The target was acyl carrier protein from Pseudomonadota: METLNSVKAILGTTLHLGDRIESLTPDSQLLGAIPELDSMAVVSLITSLEEHYGFAIDDDEISADTFATLGSLVDFVDRKLAS

The starting binder was a nanobody, numbered sequentially along its chain: EVQLVESGGGLVQAGGSLRLFCAASGFTFSRRNMAWLRQAPGKRREWVATITRRGSTDYADSVKDRFTISRDNAKNTVSLQMNSLKPEDTAIYFCARYDGIFDPRDVDNYPYWGQGTQVTVSS

All structures and binding changes described here came from computational predictions for each variant, and none was measured.

In the G100P design, the predicted interaction with the target was greatly strengthened. The glycine in CDR3 had made no lasting contact, whereas proline rested against target D59 and I62. Its neighbours engaged too: binder D99 and N109 picked up target S39, and binder I101 reached target V42. Proline restricts the backbone, so it probably shaped the loop as well as adding surface. This design became the running best.

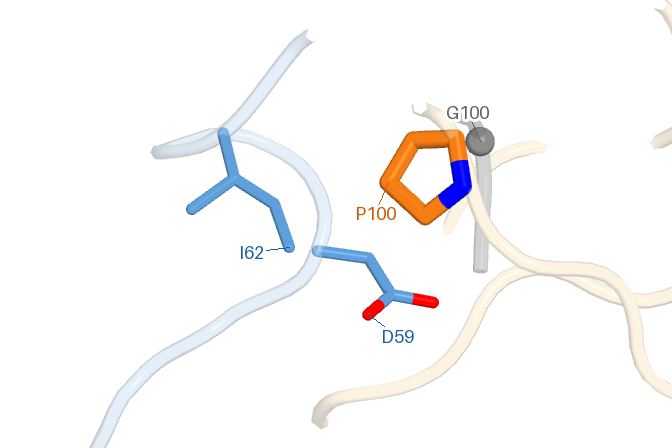
G100P beside target D59 and I62, with the old side chain in gray, the new one in orange and target residues in blue. These views use one predicted model apiece and draw its polar contacts as dashes; the discussion ignores those that don't recur across predictions.

It seemed that R31S left predicted affinity far lower. The CDR1 arginine had lain against target A56 and D58, forming a salt bridge with D58 and a main-chain hydrogen bond with D59. The variant could not be placed reliably, but serine's lack of reach and charge was a plausible cause. R31 stayed.

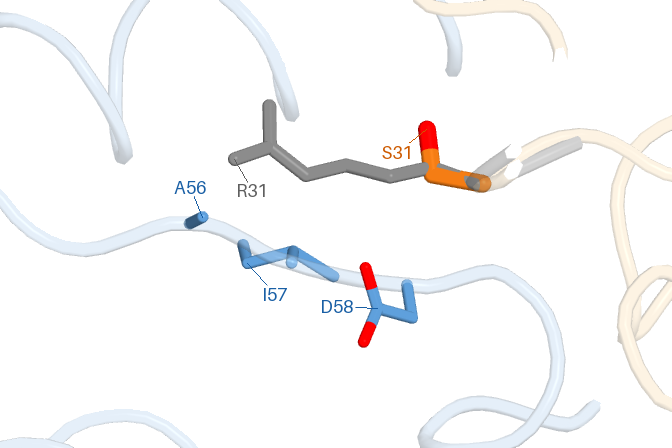
R31S, overlaid on the earlier design's pose, with target A56, I57 and D58.

The R97Q design's computed binding fell far short of the running best. In CDR3, arginine had touched target V43, while glutamine found no stable partner. One lost contact hardly explained so large a drop, and removing a positive charge near an acidic surface may have added to it. Arginine was kept.

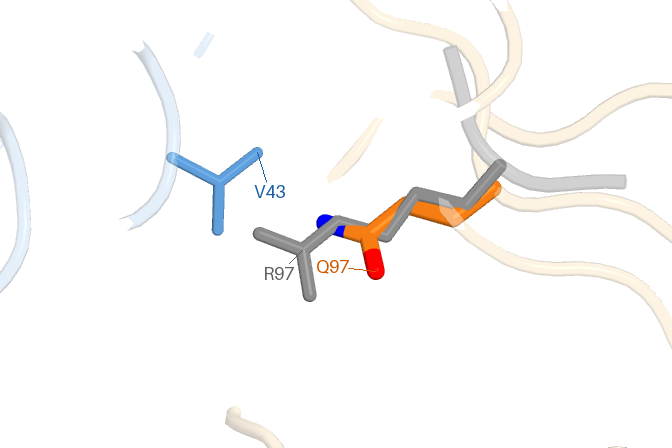
R97Q beside target V43.

With P100V, the modelled interaction was greatly weakened. Proline had sat against target D59 and I62, and the valine design had no dependable binding geometry. Since valine is nonpolar and similar in size, the result suggested that proline's ring and its hold on the backbone mattered more than hydrophobicity alone. P100 stayed.

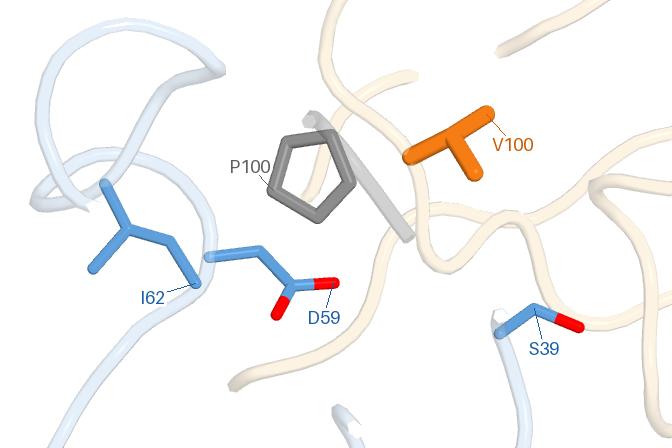
P100V, overlaid on the earlier design's pose, with target S39, D59 and I62.

Together, N33D, P100Y and I101M appeared to leave predicted affinity much lower, and the complex was too uncertain to read. Binder N33 had contacted target D59, where another acid could be repelled. The design also gave up the proline and changed binder I101, which had nestled among target L31, V42, S63, A64 and F67. Any of the three could have been responsible, and none was kept.

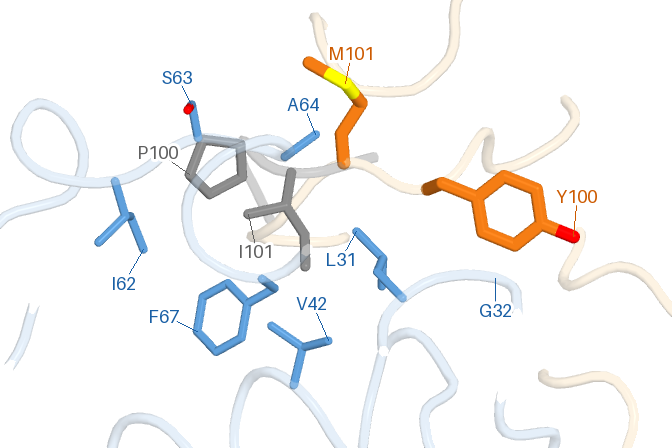
I101M and P100Y, with target residues including L31, V42, I62 and F67.

The Y110F design's predicted binding underperformed the running best by a wide margin. This CDR3 tyrosine had only grazed target S39, and phenylalanine made no persistent contact. Yet binder D99, F102 and Y112 lost their packing against target S39, D38 and M40, respectively, and binder D99 came close to the like-charged target D59. The hydroxyl may therefore have helped organize the loop, and tyrosine was retained.

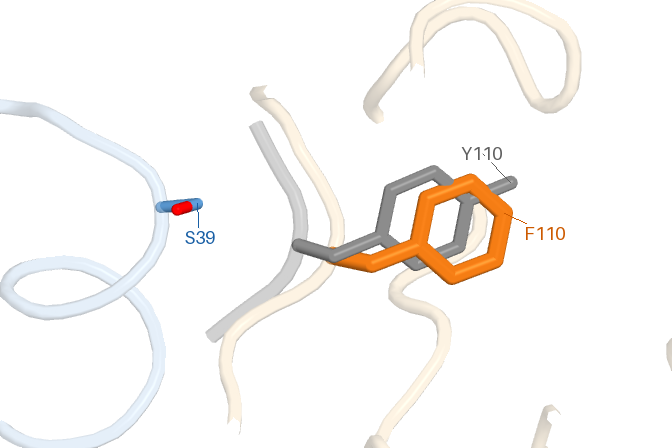
Y110F beside target S39.

In the P100L design, the computed interaction was sharply weakened. No trustworthy arrangement emerged to show whether leucine could take over proline's contacts with target D59 and I62. As with valine, a nonpolar side chain was apparently no substitute for the ring, so proline remained.

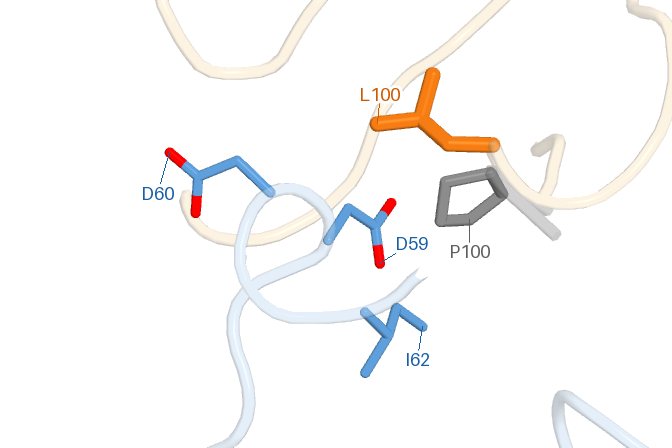
P100L with target D59, D60 and I62.

N109H seemed to leave expected affinity lower. The CDR3 asparagine had made a backbone hydrogen bond to target S39, whereas histidine merely brushed that residue. The bulkier ring probably shifted this stretch of the loop out of bonding position. N109 was kept.

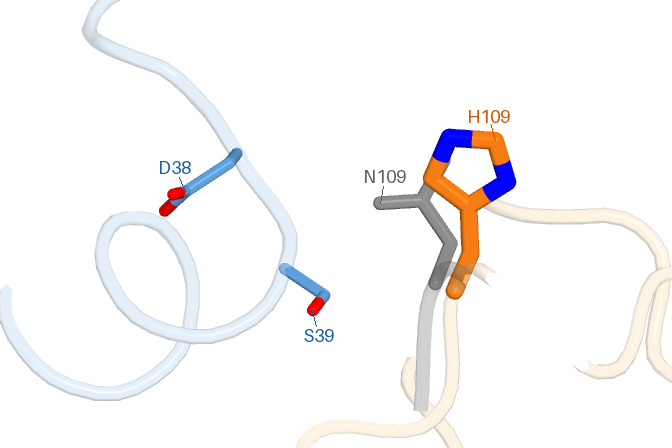
N109H beside target D38 and S39.

With I101Y, Y110Q and P111F combined, modelled binding trailed far behind the running best. Binder I101 had occupied the patch around target L31, V42 and F67, binder Y110 had skimmed target S39, and binder P111 had covered target S39, M40 and V43. Two new aromatic rings may have crowded these sites, but without a reliable structure or separate mutations the cause stayed open. All three were dropped.

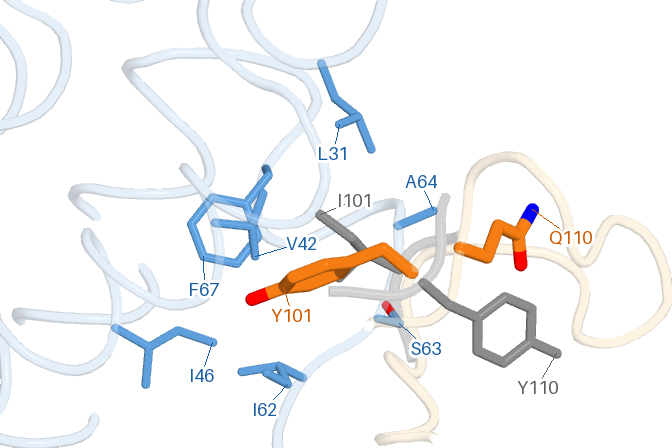
I101Y and Y110Q, with target residues including L31, V42, I46 and F67.

In the design carrying R32N, R54M and N109S, the predicted interaction was severely weakened, and no convincing placement was found. Binder R32 in CDR1 had formed salt bridges with target E50 and D59, binder R54 in CDR2 had paired with target D60, and binder N109 had bonded to target S39. Losing two positive charges opposite these acids was a likely cause, although the effects could not be separated. The running best stood.

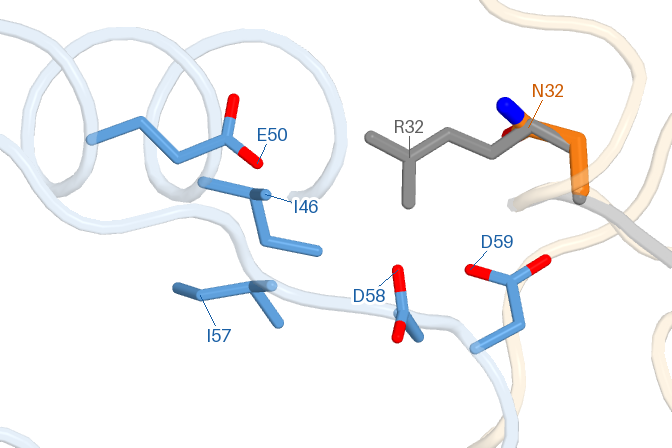
R32N, overlaid on the earlier design's pose, with target residues including E50, I57 and D59.

It appeared that D99V left predicted affinity higher. Valine in this CDR3 position lay against target S39 and V42 just as aspartate had, and binder R97 gained a salt bridge with target D59. A nonpolar side chain presumably suited the target valine better, while removing a negative charge may have freed the arginine to pair across the interface. D99V joined G100P in the running best.

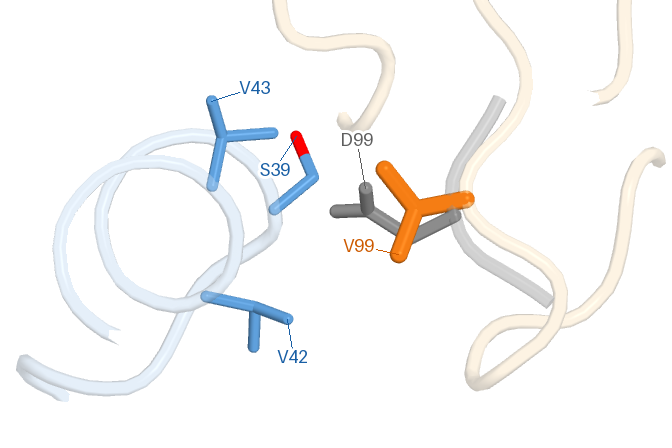
D99V with target S39, V42 and V43.

The computed binding of the R53S, P100G and P111A design fell well below the running best. In CDR2, serine replaced arginine's salt bridges to target D58 and D60 with a hydrogen bond to D60. Glycine lost proline's contacts with target D59 and I62, and alanine held target M40 but let go of S39 and V43. Binder N109 also lost hydrogen bonds to target S39. New packing by binder R54 and R97 evidently did not compensate, perhaps because removing both prolines loosened CDR3. None was carried forward.

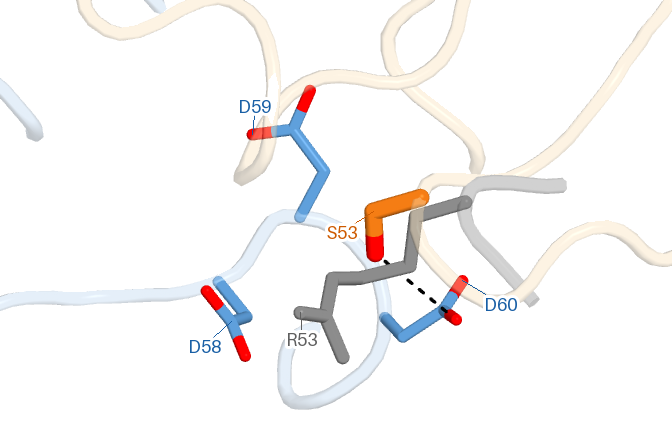
R53S with target D58, D59 and D60.

With R32Y, R53Q and I101W, the modelled interaction was greatly weakened. The two binder arginines had between them paired with target E50, D58, D59 and D60, and tryptophan was much larger than the isoleucine seated among target L31, V42, I62 and F67. Lost charge and crowding were both plausible, but the complex was too poorly defined to tell. The design was set aside.

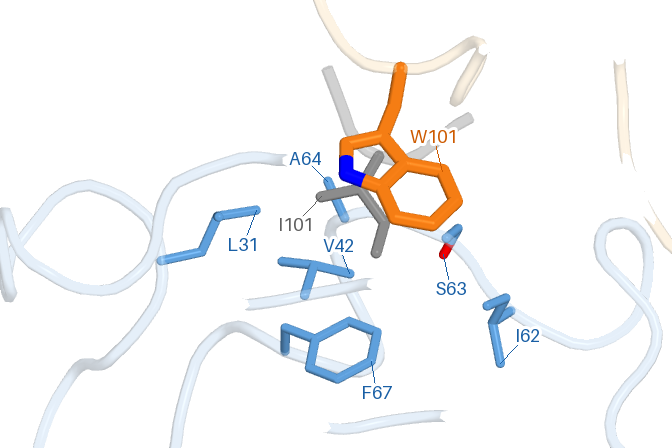
I101W with target L31, V42, I62, S63, A64 and F67.

The combination of R53S, V99F and P100G seemed to leave expected affinity lower. Phenylalanine kept valine's contacts with target S39 and V42 and extended to V43, I46, D59 and I62. However, binder G100 made no sustained contact, binder S53 offered only a hydrogen bond to target D60, and binder I101 slipped off target A64. The drop was milder than when R53S and P100G came with P111A, which could reflect the added phenylalanine, the retained P111 or both. The running best was unchanged.

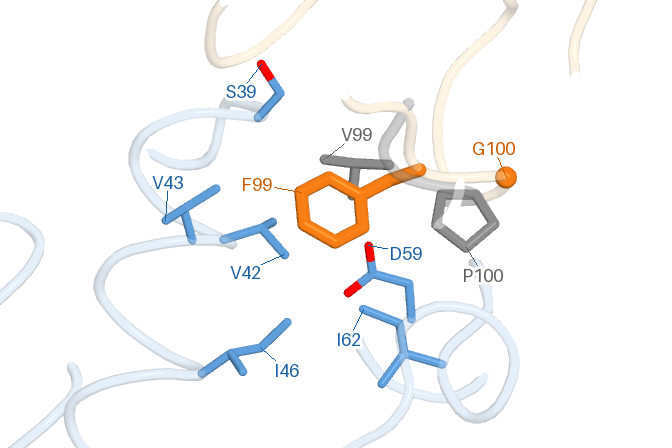
V99F and P100G with target S39, V42, V43, I46, D59 and I62.

The N33S, T52S and R53S design's predicted binding outperformed the running best. Binder S33 preserved the backbone hydrogen bond to target D59. Binder S52 lightly touched target D60, where threonine had had no regular partner, and binder S53 exchanged salt bridges for hydrogen bonds with target D58 and D60. Binder R97 and N109 gained packing on target V43 and S39, respectively, although binder R31 lost its salt bridge and binder P100 left target I62. Smaller polar side chains may have let the acidic stretch settle more comfortably, but no single mutation could be credited. All three entered the running best.

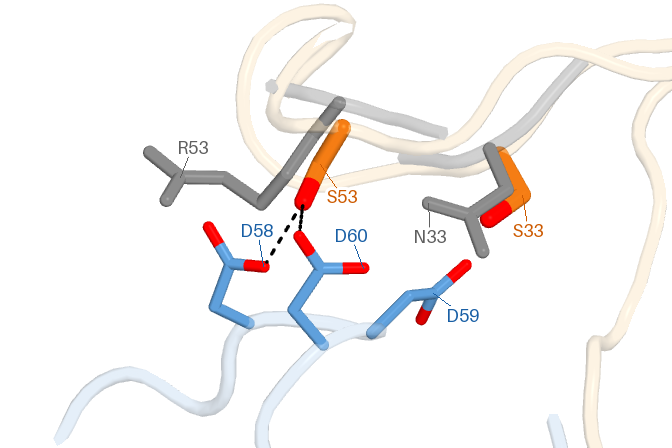
R53S and N33S with target D58, D59 and D60.

In the S33Y design, the computed interaction was essentially preserved. Tyrosine kept the backbone hydrogen bond to target D59, packed against D59 and D60, and added a hydrogen bond to D60. Meanwhile, binder R97 and N109 lost their packing on target V43 and S39, so gains and losses may have cancelled. Serine stayed.

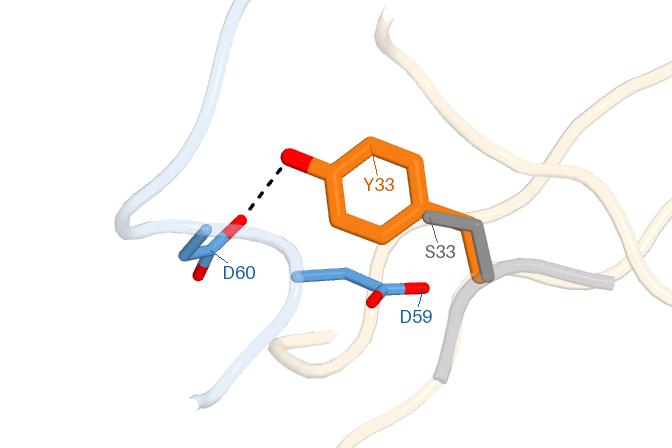
S33Y beside target D59 and D60.

P111S appeared to leave predicted affinity far lower. Serine still touched target S39 and M40 and added a hydrogen bond to S39, but it gave up target V43, which binder Y112 contacted instead. Binder V99 came away from target S39 and V42, and binder N109 lost its bond to the backbone of target S39. A new polar contact apparently could not replace proline's fit against this helix, so P111 was kept.

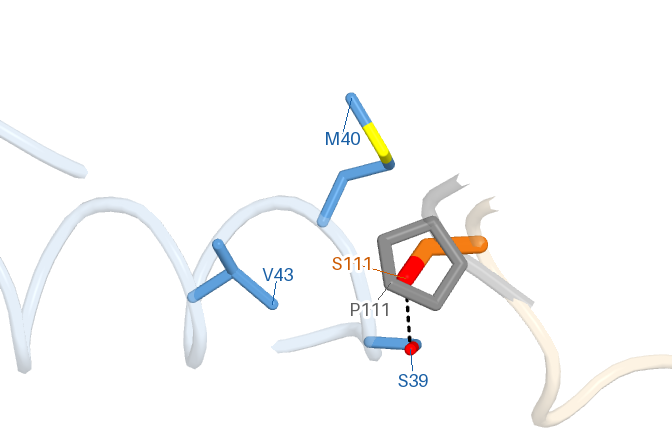
P111S with target S39, M40 and V43.

The I101H design's modelled binding greatly underperformed the running best. Histidine stayed against target I62, S63 and A64 and hydrogen-bonded to the I62 backbone, but it lost isoleucine's contacts with target L31, V42 and F67. Binder N109 also lost its hydrogen bonds to target S39, though binder D108 gained one. The polar ring seemed a poor match for this hydrophobic patch, and isoleucine remained.

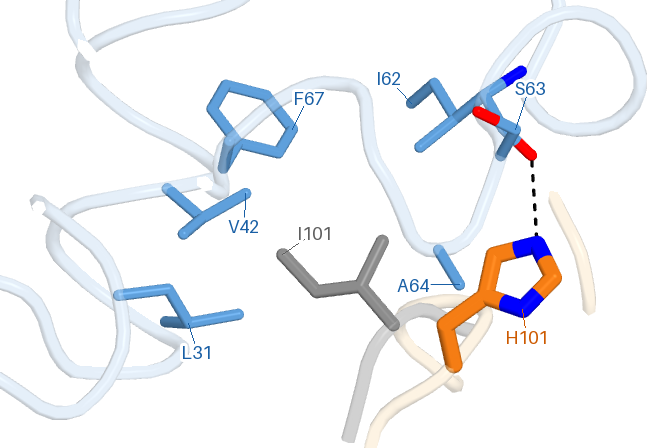
I101H with target L31, V42, I62, S63, A64 and F67.

The best design overall carried N33S, T52S, R53S, D99V and G100P. It was predicted to bind far better than the starting nanobody, with a confidently modelled interface.

Its sequence was: EVQLVESGGGLVQAGGSLRLFCAASGFTFSRRSMAWLRQAPGKRREWVATISSRGSTDYADSVKDRFTISRDNAKNTVSLQMNSLKPEDTAIYFCARYVPIFDPRDVDNYPYWGQGTQVTVSS

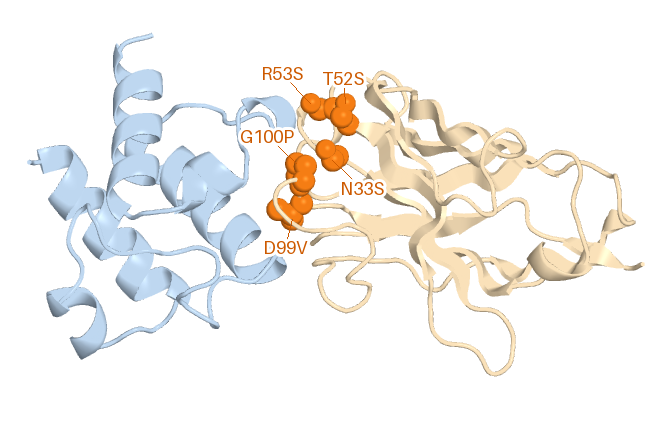
The whole final complex, with the target in pale blue, the binder in pale orange and the side chains that differ from the start as orange spheres.

The predictions favored a binder that served two kinds of target surface. The acidic one, formed by target E50, D58, D59 and D60, was met by salt bridges from binder R32, R54 and R97, with binder R31 lying along target A56 and D58. Single mutations supported arginine at binder positions 31 and 97, whereas R32 and R54 were changed only in combinations. Positive charge was not needed everywhere, since serines at binder positions 33, 52 and 53 were favored as a group. Position 33, which bonded through the backbone, also accepted tyrosine.

The more hydrophobic surface, around target L31, M40, V42, V43, I62 and F67, called for a well-shaped, largely nonpolar CDR3. On the binder, the predictions favored valine over aspartate at 99, proline at 100 and 111, and isoleucine at 101, with F102 packing alongside. They also favored binder N109, which hydrogen-bonded to target S39, and binder Y110, despite its scant direct contact. The changes to avoid were replacing either proline, putting a polar ring at 101, removing the hydroxyl at 110 and giving up arginine at 31 or 97. Extra contacts at a mutated position brought no predicted gain in the designs where CDR3 only lost ground elsewhere.